A binder at this site on acyl-CoA thioesterase has to cover a chemically mixed surface. Exposed backbone and small side chains lie among greasy patches and scattered charges, so burying the nonpolar parts risks leaving polar groups without partners. The starting design is a helical minibinder of 91 residues that meets the site with its first and third helices.

Target sequence: MAGTKPVSASQVIMTELVLPSHTNAIGSIFGGTIMAWIDIAAAIAAQRHSGREVVTASIDRLDFVAPVYKGWVVNMKASVNFTSRTSMEVGVRVDAENPKTGETFHTASAYTTFVALGSNGKPIEIPGLELETDTDRRRFEAGKKRREMRLAQKKS

Starting binder: HNLFREMDRLLIRAFITRLRIVREFIDDVDDGREIVRRARRVLDELADELERIIRRFNDDPELRRNARENARRFIRFFRRVVDLLDRAARN

Modelled complex:
Amino acid sequence: MAGTKPVSASQVIMTELVLPSHTNAIGSIFGGTIMAWIDIAAAIAAQRHSGREVVTASIDRLDFVAPVYKGWVVNMKASVNFTSRTSMEVGVRVDAENPKTGETFHTASAYTTFVALGSNGKPIEIPGLELETDTDRRRFEAGKKRREMRLAQKKS
Amino acid sequence: HNLFREMDRLLIRAFITRLRIVREFIDDVDDGREIVRRARRVLDELADELERIIRRFNDDPELRRNARENARRFIRFFRRVVDLLDRAARN
Repeated sequence: MAGTKPVSASQVIMTELVLPSHTNAIGSIFGGTIMAWIDIAAAIAAQRHSGREVVTASIDRLDFVAPVYKGWVVNMKASVNFTSRTSMEVGVRVDAENPKTGETFHTASAYTTFVALGSNGKPIEIPGLELETDTDRRRFEAGKKRREMRLAQKKS
Repeated sequence: HNLFREMDRLLIRAFITRLRIVREFIDDVDDGREIVRRARRVLDELADELERIIRRFNDDPELRRNARENARRFIRFFRRVVDLLDRAARN
């Protein structure tokens, strides 16, 4: 089942309502909750691309640029940016919306690395990535650089 | 306010620890079953620490209930990842 799949085939839009259980005493969302949502959205994108069970191997640190409050809607858009033999990078954009006013805010971005696992529990080869647009090509090159940096840090 | 920040810092540290566990498993740093055993100990300790923090939210039962529900969701997600690694280690 080798070959390629386009970036668009991995796209995920995940929408969550911020409930009281997601929030601190002042009604703003826990960072840990957004991290979990990002991981889930990215895992779905990785599963769509690879057709396999996936595990998260790394994630860039998240900085929250604006508070998100209970009753707001969090929209996460994820897609595969870069692939190697058995791993892929998924980019996630997080926007928050106050549905009462219609205002929206960019809240976070993340780059996550997933490894596909075969039935024997070992990493397995995945389809390559078909680059359809200039944005896809730019993201692929950026993802390649991020992987190279991660591998260099691991060896030191 | 301080308790919520303490809880959030613990959740973030736990997430990072989960990533390290997954990396060790993939890289065959150790026997896969040993890695899973360590991961389950980490998960148990996390659950205990979260519950200790949550019990200190005595001033507001609604806030305590909300914190507990959030912690349970986090624990379930972490456990799901560990269960996946466990199945992989048996194969």

Nothing here was measured in a lab: the structures are computed, as is the verdict on every change. Each round mutates the incumbent, the best binder so far, and is judged against it.

## Round 1: L11R

Binder L11, in helix 1, has no consistent contact with the target. Arginine here is predicted to destabilize the complex severely, and the variant cannot be placed reliably. A long, charged side chain may fit poorly at the interface's edge.

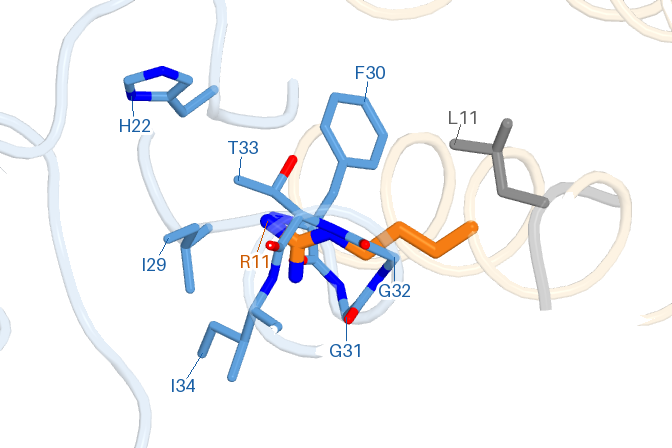
L11R overlaid on the earlier pose near target F30, G32 and T33, with the old side chain gray, the new one orange and target residues blue. Dashes in these pictures mark polar contacts in a single prediction; the description keeps to bonds found in a majority of the models.

## Round 2: F4M and F15L

In helix 1, F4 rests against target N24, A25 and F30, while F15 lies on target M35, D39 and I59. Replacing both rings is predicted to be damaging. The binding mode becomes uncertain; lost aromatic surface is a plausible cause, though neither mutation can be singled out.

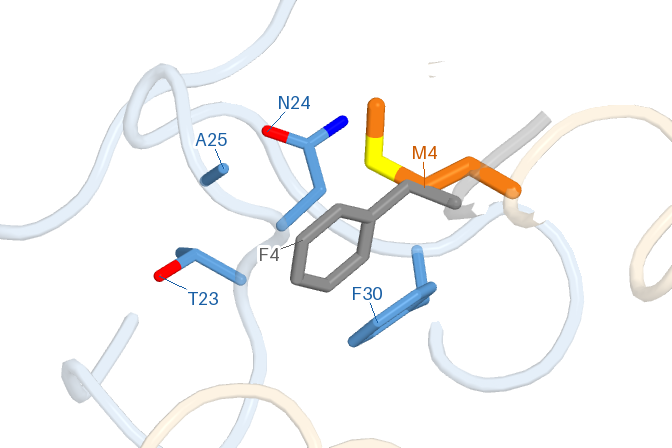
F4M beside target N24, A25 and F30.

## Round 3: D8L

Binder D8 sits against target F30 and hydrogen-bonds to the backbone of target G31 and G32. The leucine variant is predicted to be far less stable as a complex, with no dependable pose. Leucine's side chain cannot accept hydrogen bonds, so it probably strands the glycines' backbone amides.

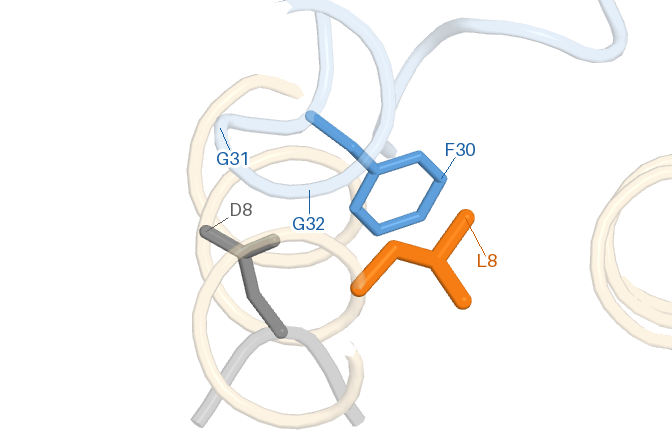
D8L overlaid on the earlier pose, with target F30, G31 and G32.

## Round 4: F15Y and I26N

F15 gains a hydroxyl where it meets target M35, D39 and I59, and I26, which contacts target V115, becomes an amide. Together they are predicted to destabilize the complex greatly. No clear arrangement emerges. Both add polarity to largely nonpolar contacts, and either could be responsible.

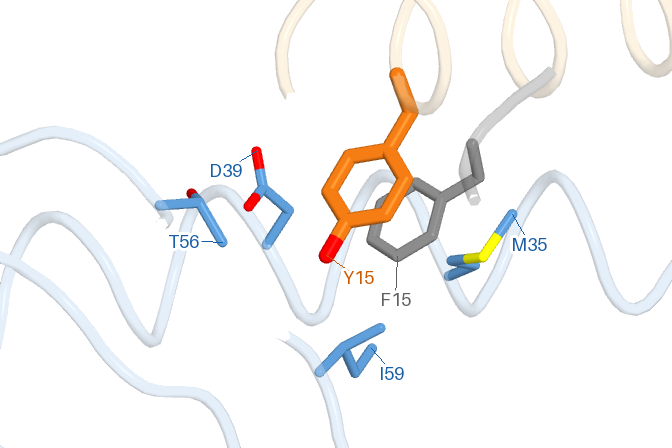
F15Y among target M35, D39, T56 and I59.

## Round 5: F25Q

F25, in helix 1, only grazes target G121. Glutamine is predicted to be highly damaging and leaves the pose unresolved. So faint a contact hardly explains this; the ring may instead support the binder's own fold.

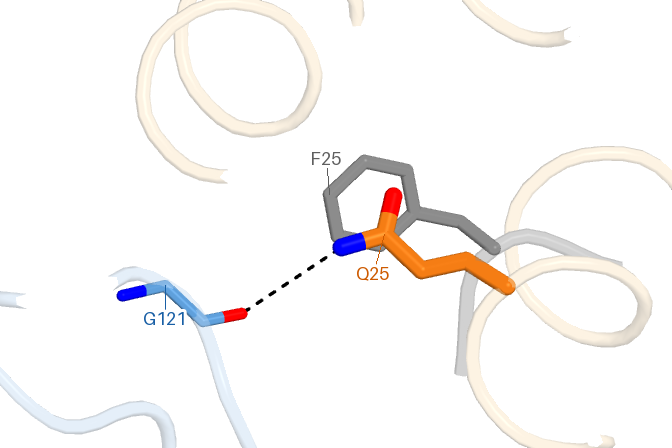
F25Q near target G121.

## Round 6: R18T

Binder R18 forms a salt bridge with target D39. With threonine, the complex is predicted to be strongly destabilized, and the binder finds no convincing position. Threonine is short and neutral, which suggests that the charge pair matters.

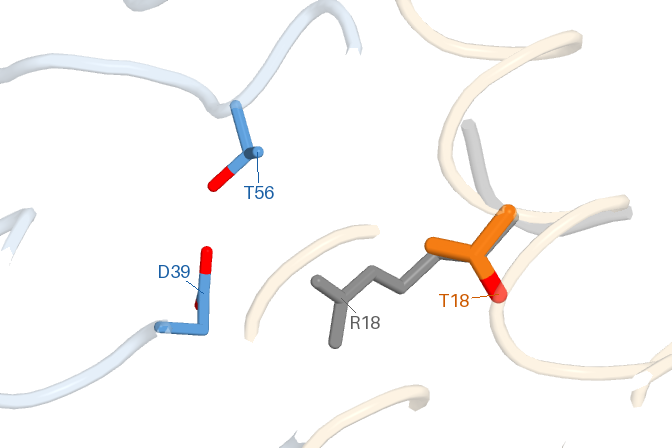
R18T with target D39 and T56.

## Round 7: A88G

A88, near the end of helix 3, leans on target G121. Removing its methyl group is predicted to stabilize the complex, and this variant becomes the incumbent. G88 makes a backbone hydrogen bond to target K122. Elsewhere, binder R23 settles against target A57, and binder R80 pairs with target E53. Glycine may let the helix end approach the target loop more closely.

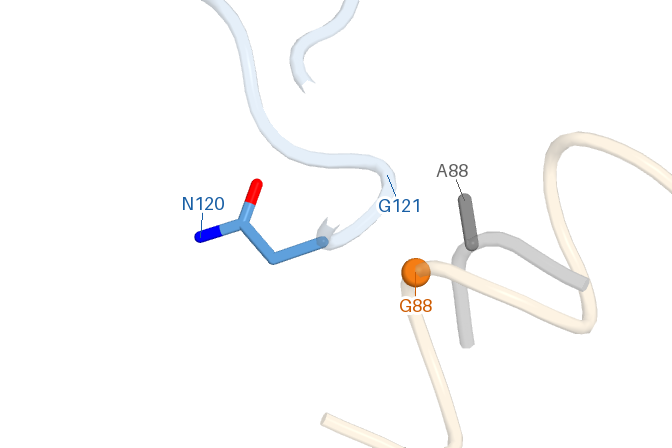
A88G beside target N120 and G121.

## Round 8: R18E and L84F

The charge of R18, the partner of target D39, is reversed, and L84, which lies against target E53 from helix 3, is enlarged. The pair is predicted to be very damaging, and no trustworthy pose remains. Glutamate would be expected to repel D39, but this round cannot separate the two effects.

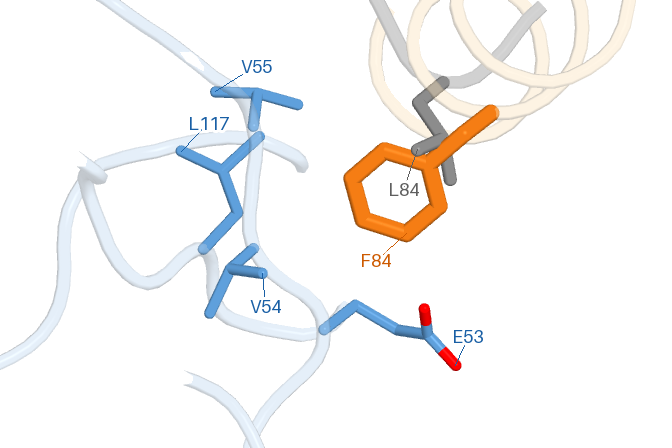
L84F with target E53, V55 and L117.

## Round 9: R23K

In the incumbent, R23 of helix 1 rests on target A57. Lysine keeps the charge, yet is predicted to destabilize the complex. K23 loses that contact and sits near the like-charged target K154. The starting arginine was also near K154, so the difference may lie in how well a flat guanidinium group lies against the strand.

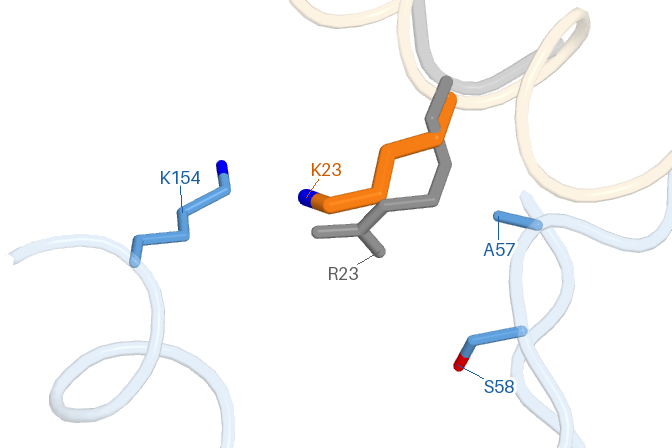
R23K near target A57, S58 and K154.

## Round 10: L84F

Now the leucine against target E53 is mutated on its own. The predicted result is a large destabilization. F84 reaches target L117 as well as E53, and new contacts appear elsewhere, including a salt bridge from binder D28 to target K122. However, binder V22 leaves target A57, R80 loses target E53, and N91 loses its hydrogen bond to the backbone of target N120. The larger ring seems to shift the binder unfavorably.

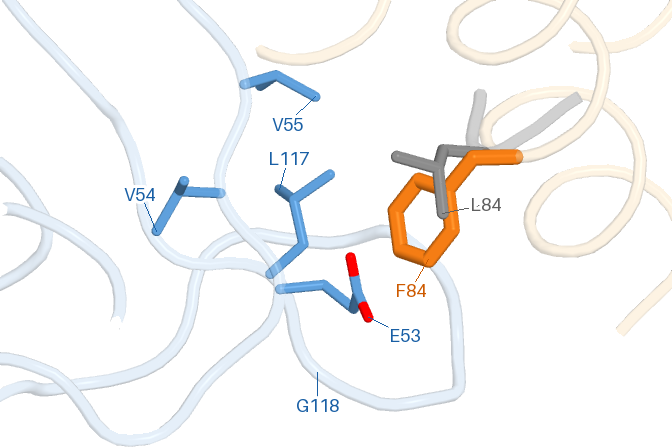
L84F among target E53, V54, V55 and L117.

## Round 11: R18Y and R87H

Tyrosine replaces the arginine paired with target D39, while histidine replaces R87, which brushes target S119 and N120. This combination is predicted to be severely damaging. Its placement is uncertain. Losing the D39 salt bridge would fit the other R18 variants, although histidine's share is unknown.

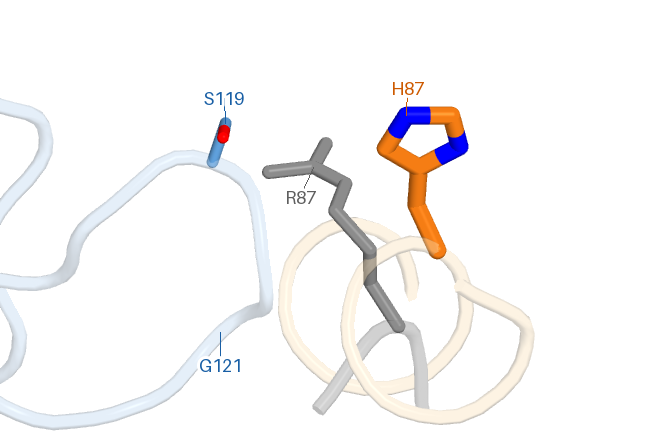
R87H near target S119 and G121.

## Round 12: L63I and F74L

Both residues lie in helix 3, L63 just reaching target A25 and F74 just reaching target G32. The mutations are predicted to be tolerated, with essentially no change, so the incumbent stays. Neither new side chain holds a contact. Binder L11 gains target F30, while R23 loses target A57 and F77 loses target D39; these shifts may offset one another.

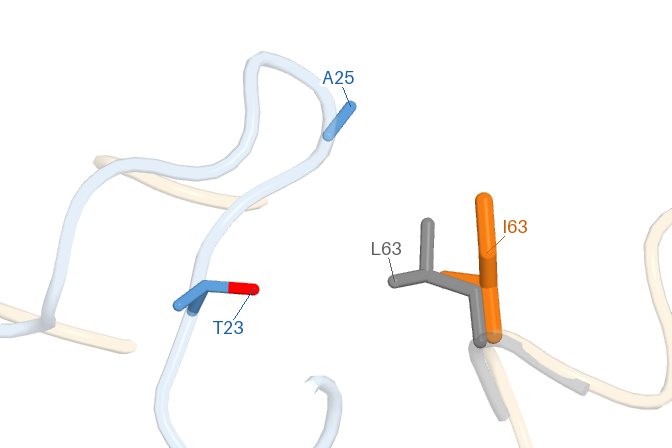
L63I beside target T23 and A25.

## Round 13: F74T

The ring that skims target G32 gives way to a small polar side chain. This is predicted to be advantageous, and T74 is carried forward. It has no lasting target contact, but binder N91 gains a backbone hydrogen bond to target K122, while F77 leaves target D39. The ring appears dispensable, though the contacts do not explain why threonine helps when the leucine-containing variant did not.

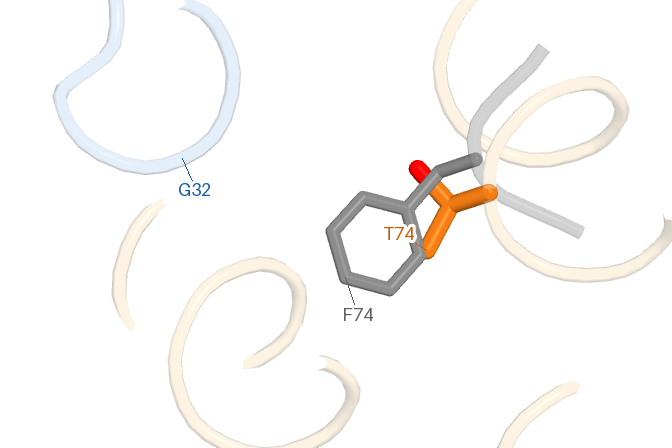
F74T near target G32.

## Round 14: F25R and L84V

F25 lightly touches target G121, and L84 now only skims target V55, L117 and G121. Changing both is predicted to destabilize the complex sharply, leaving no well-defined pose. Each position has already proved sensitive alone, so either mutation might account for it.

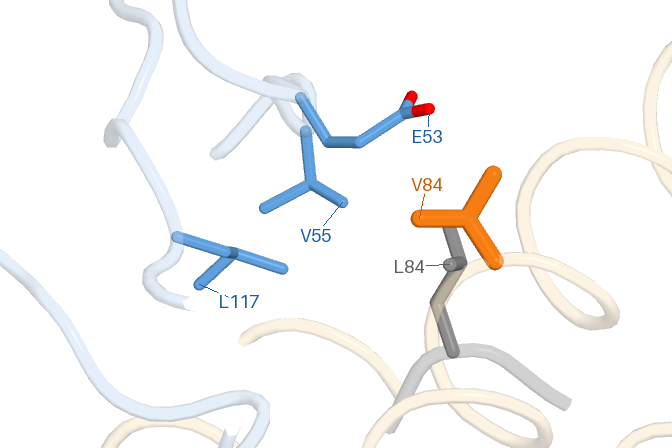
L84V with target E53, V55 and L117.

## Round 15: R5E and L19F

In helix 1, R5 makes no regular target contact, whereas L19 lies across target T56, S58 and I59. The double mutant is predicted to stabilize the complex and takes over as incumbent. E5 remains out of contact, and F19 keeps leucine's partners. Binder F15 shifts from target D39 and I59 toward A36. A broad ring may cover this strand better, but the charge reversal could also contribute.

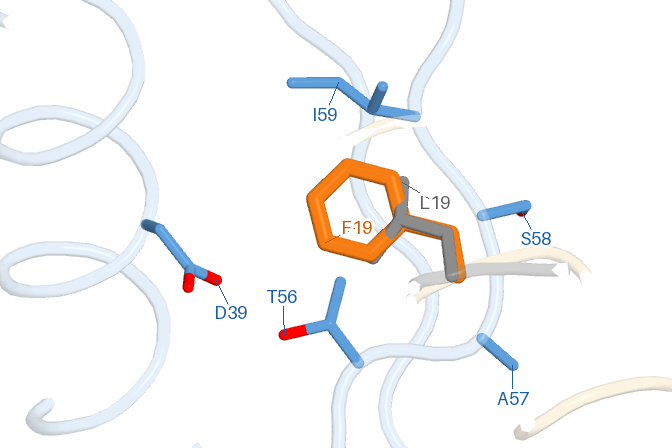
L19F with target D39 and the T56 to I59 strand.

## Round 16: L11R

This mutation returns in a changed binder, where L11 makes glancing contact with target G32. It is predicted to be damaging, though less so than in round 1. R11 now lies against G32 and hydrogen-bonds to target T33. That bond may not repay the cost of partly burying a charge.

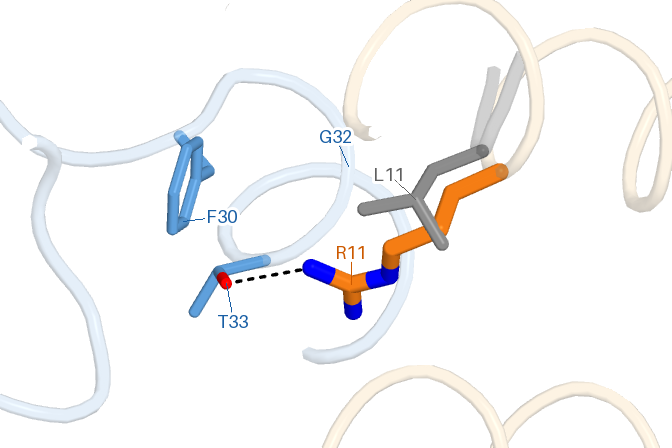
L11R beside target F30, G32 and T33.

## Round 17: I16R and D59E

I16, in helix 1, sits at the fringe of target I59, and binder D59 lies in a loop with no stable target contact. The two mutations are predicted to be advantageous and are kept. Neither new residue engages the target consistently, but binder F19 extends onto target A57. The benefit may be indirect and cannot be assigned to either mutation.

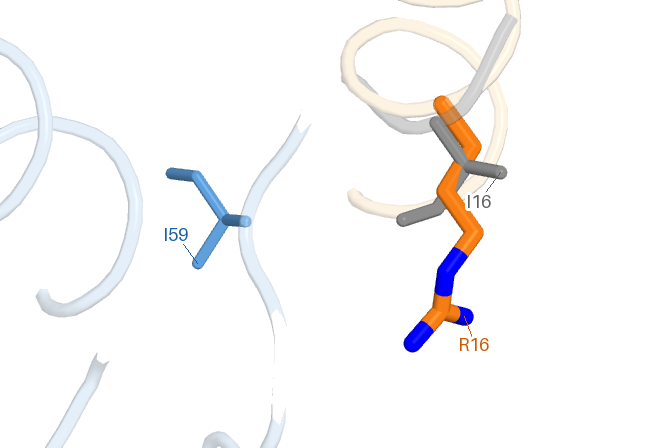
I16R near target I59.

## What the target wants

The best design is the round 17 variant, carrying R5E, I16R, L19F, D59E, F74T and A88G. It is predicted to form a far better complex than the start, with a confidently modelled interface.

Final binder: HNLFEEMDRLLIRAFRTRFRIVREFIDDVDDGREIVRRARRVLDELADELERIIRRFNEDPELRRNARENARRTIRFFRRVVDLLDRGARN

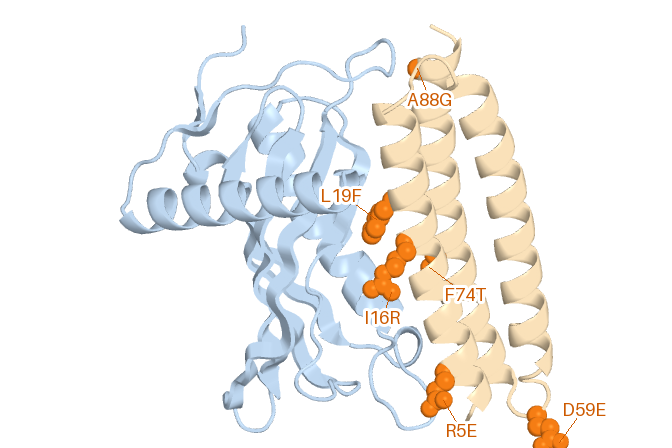
The final complex, with the target pale blue, the binder pale orange and the side chains that differ from the start as orange spheres.

The predictions favor a helix 1 that combines nonpolar packing with well-placed polar groups. The clearest preferences are aspartate at binder position 8 for the target's G31 and G32 backbone, arginine at 18 for target D39, and arginine at 23 against target A57. Around them, binder F4 covers target F30, I12 and F15 cover target M35, and F19, V22 and I26 lie on the target's strands. Evidence for F4, F15, F19 and I26 comes only from paired mutations, while I12 and V22 are untested.

On helix 3, the predictions favor threonine at 74, leucine at 84 and glycine at 88. In the final model, binder N70 also hydrogen-bonds to target T33, and R87 pairs with target E53.

They disfavor arginine at binder position 11, leucine at 8, lysine at 23, an aromatic ring at 84, loss of the positive charge at 18, and polar replacements for F25, despite its slight contact with the target.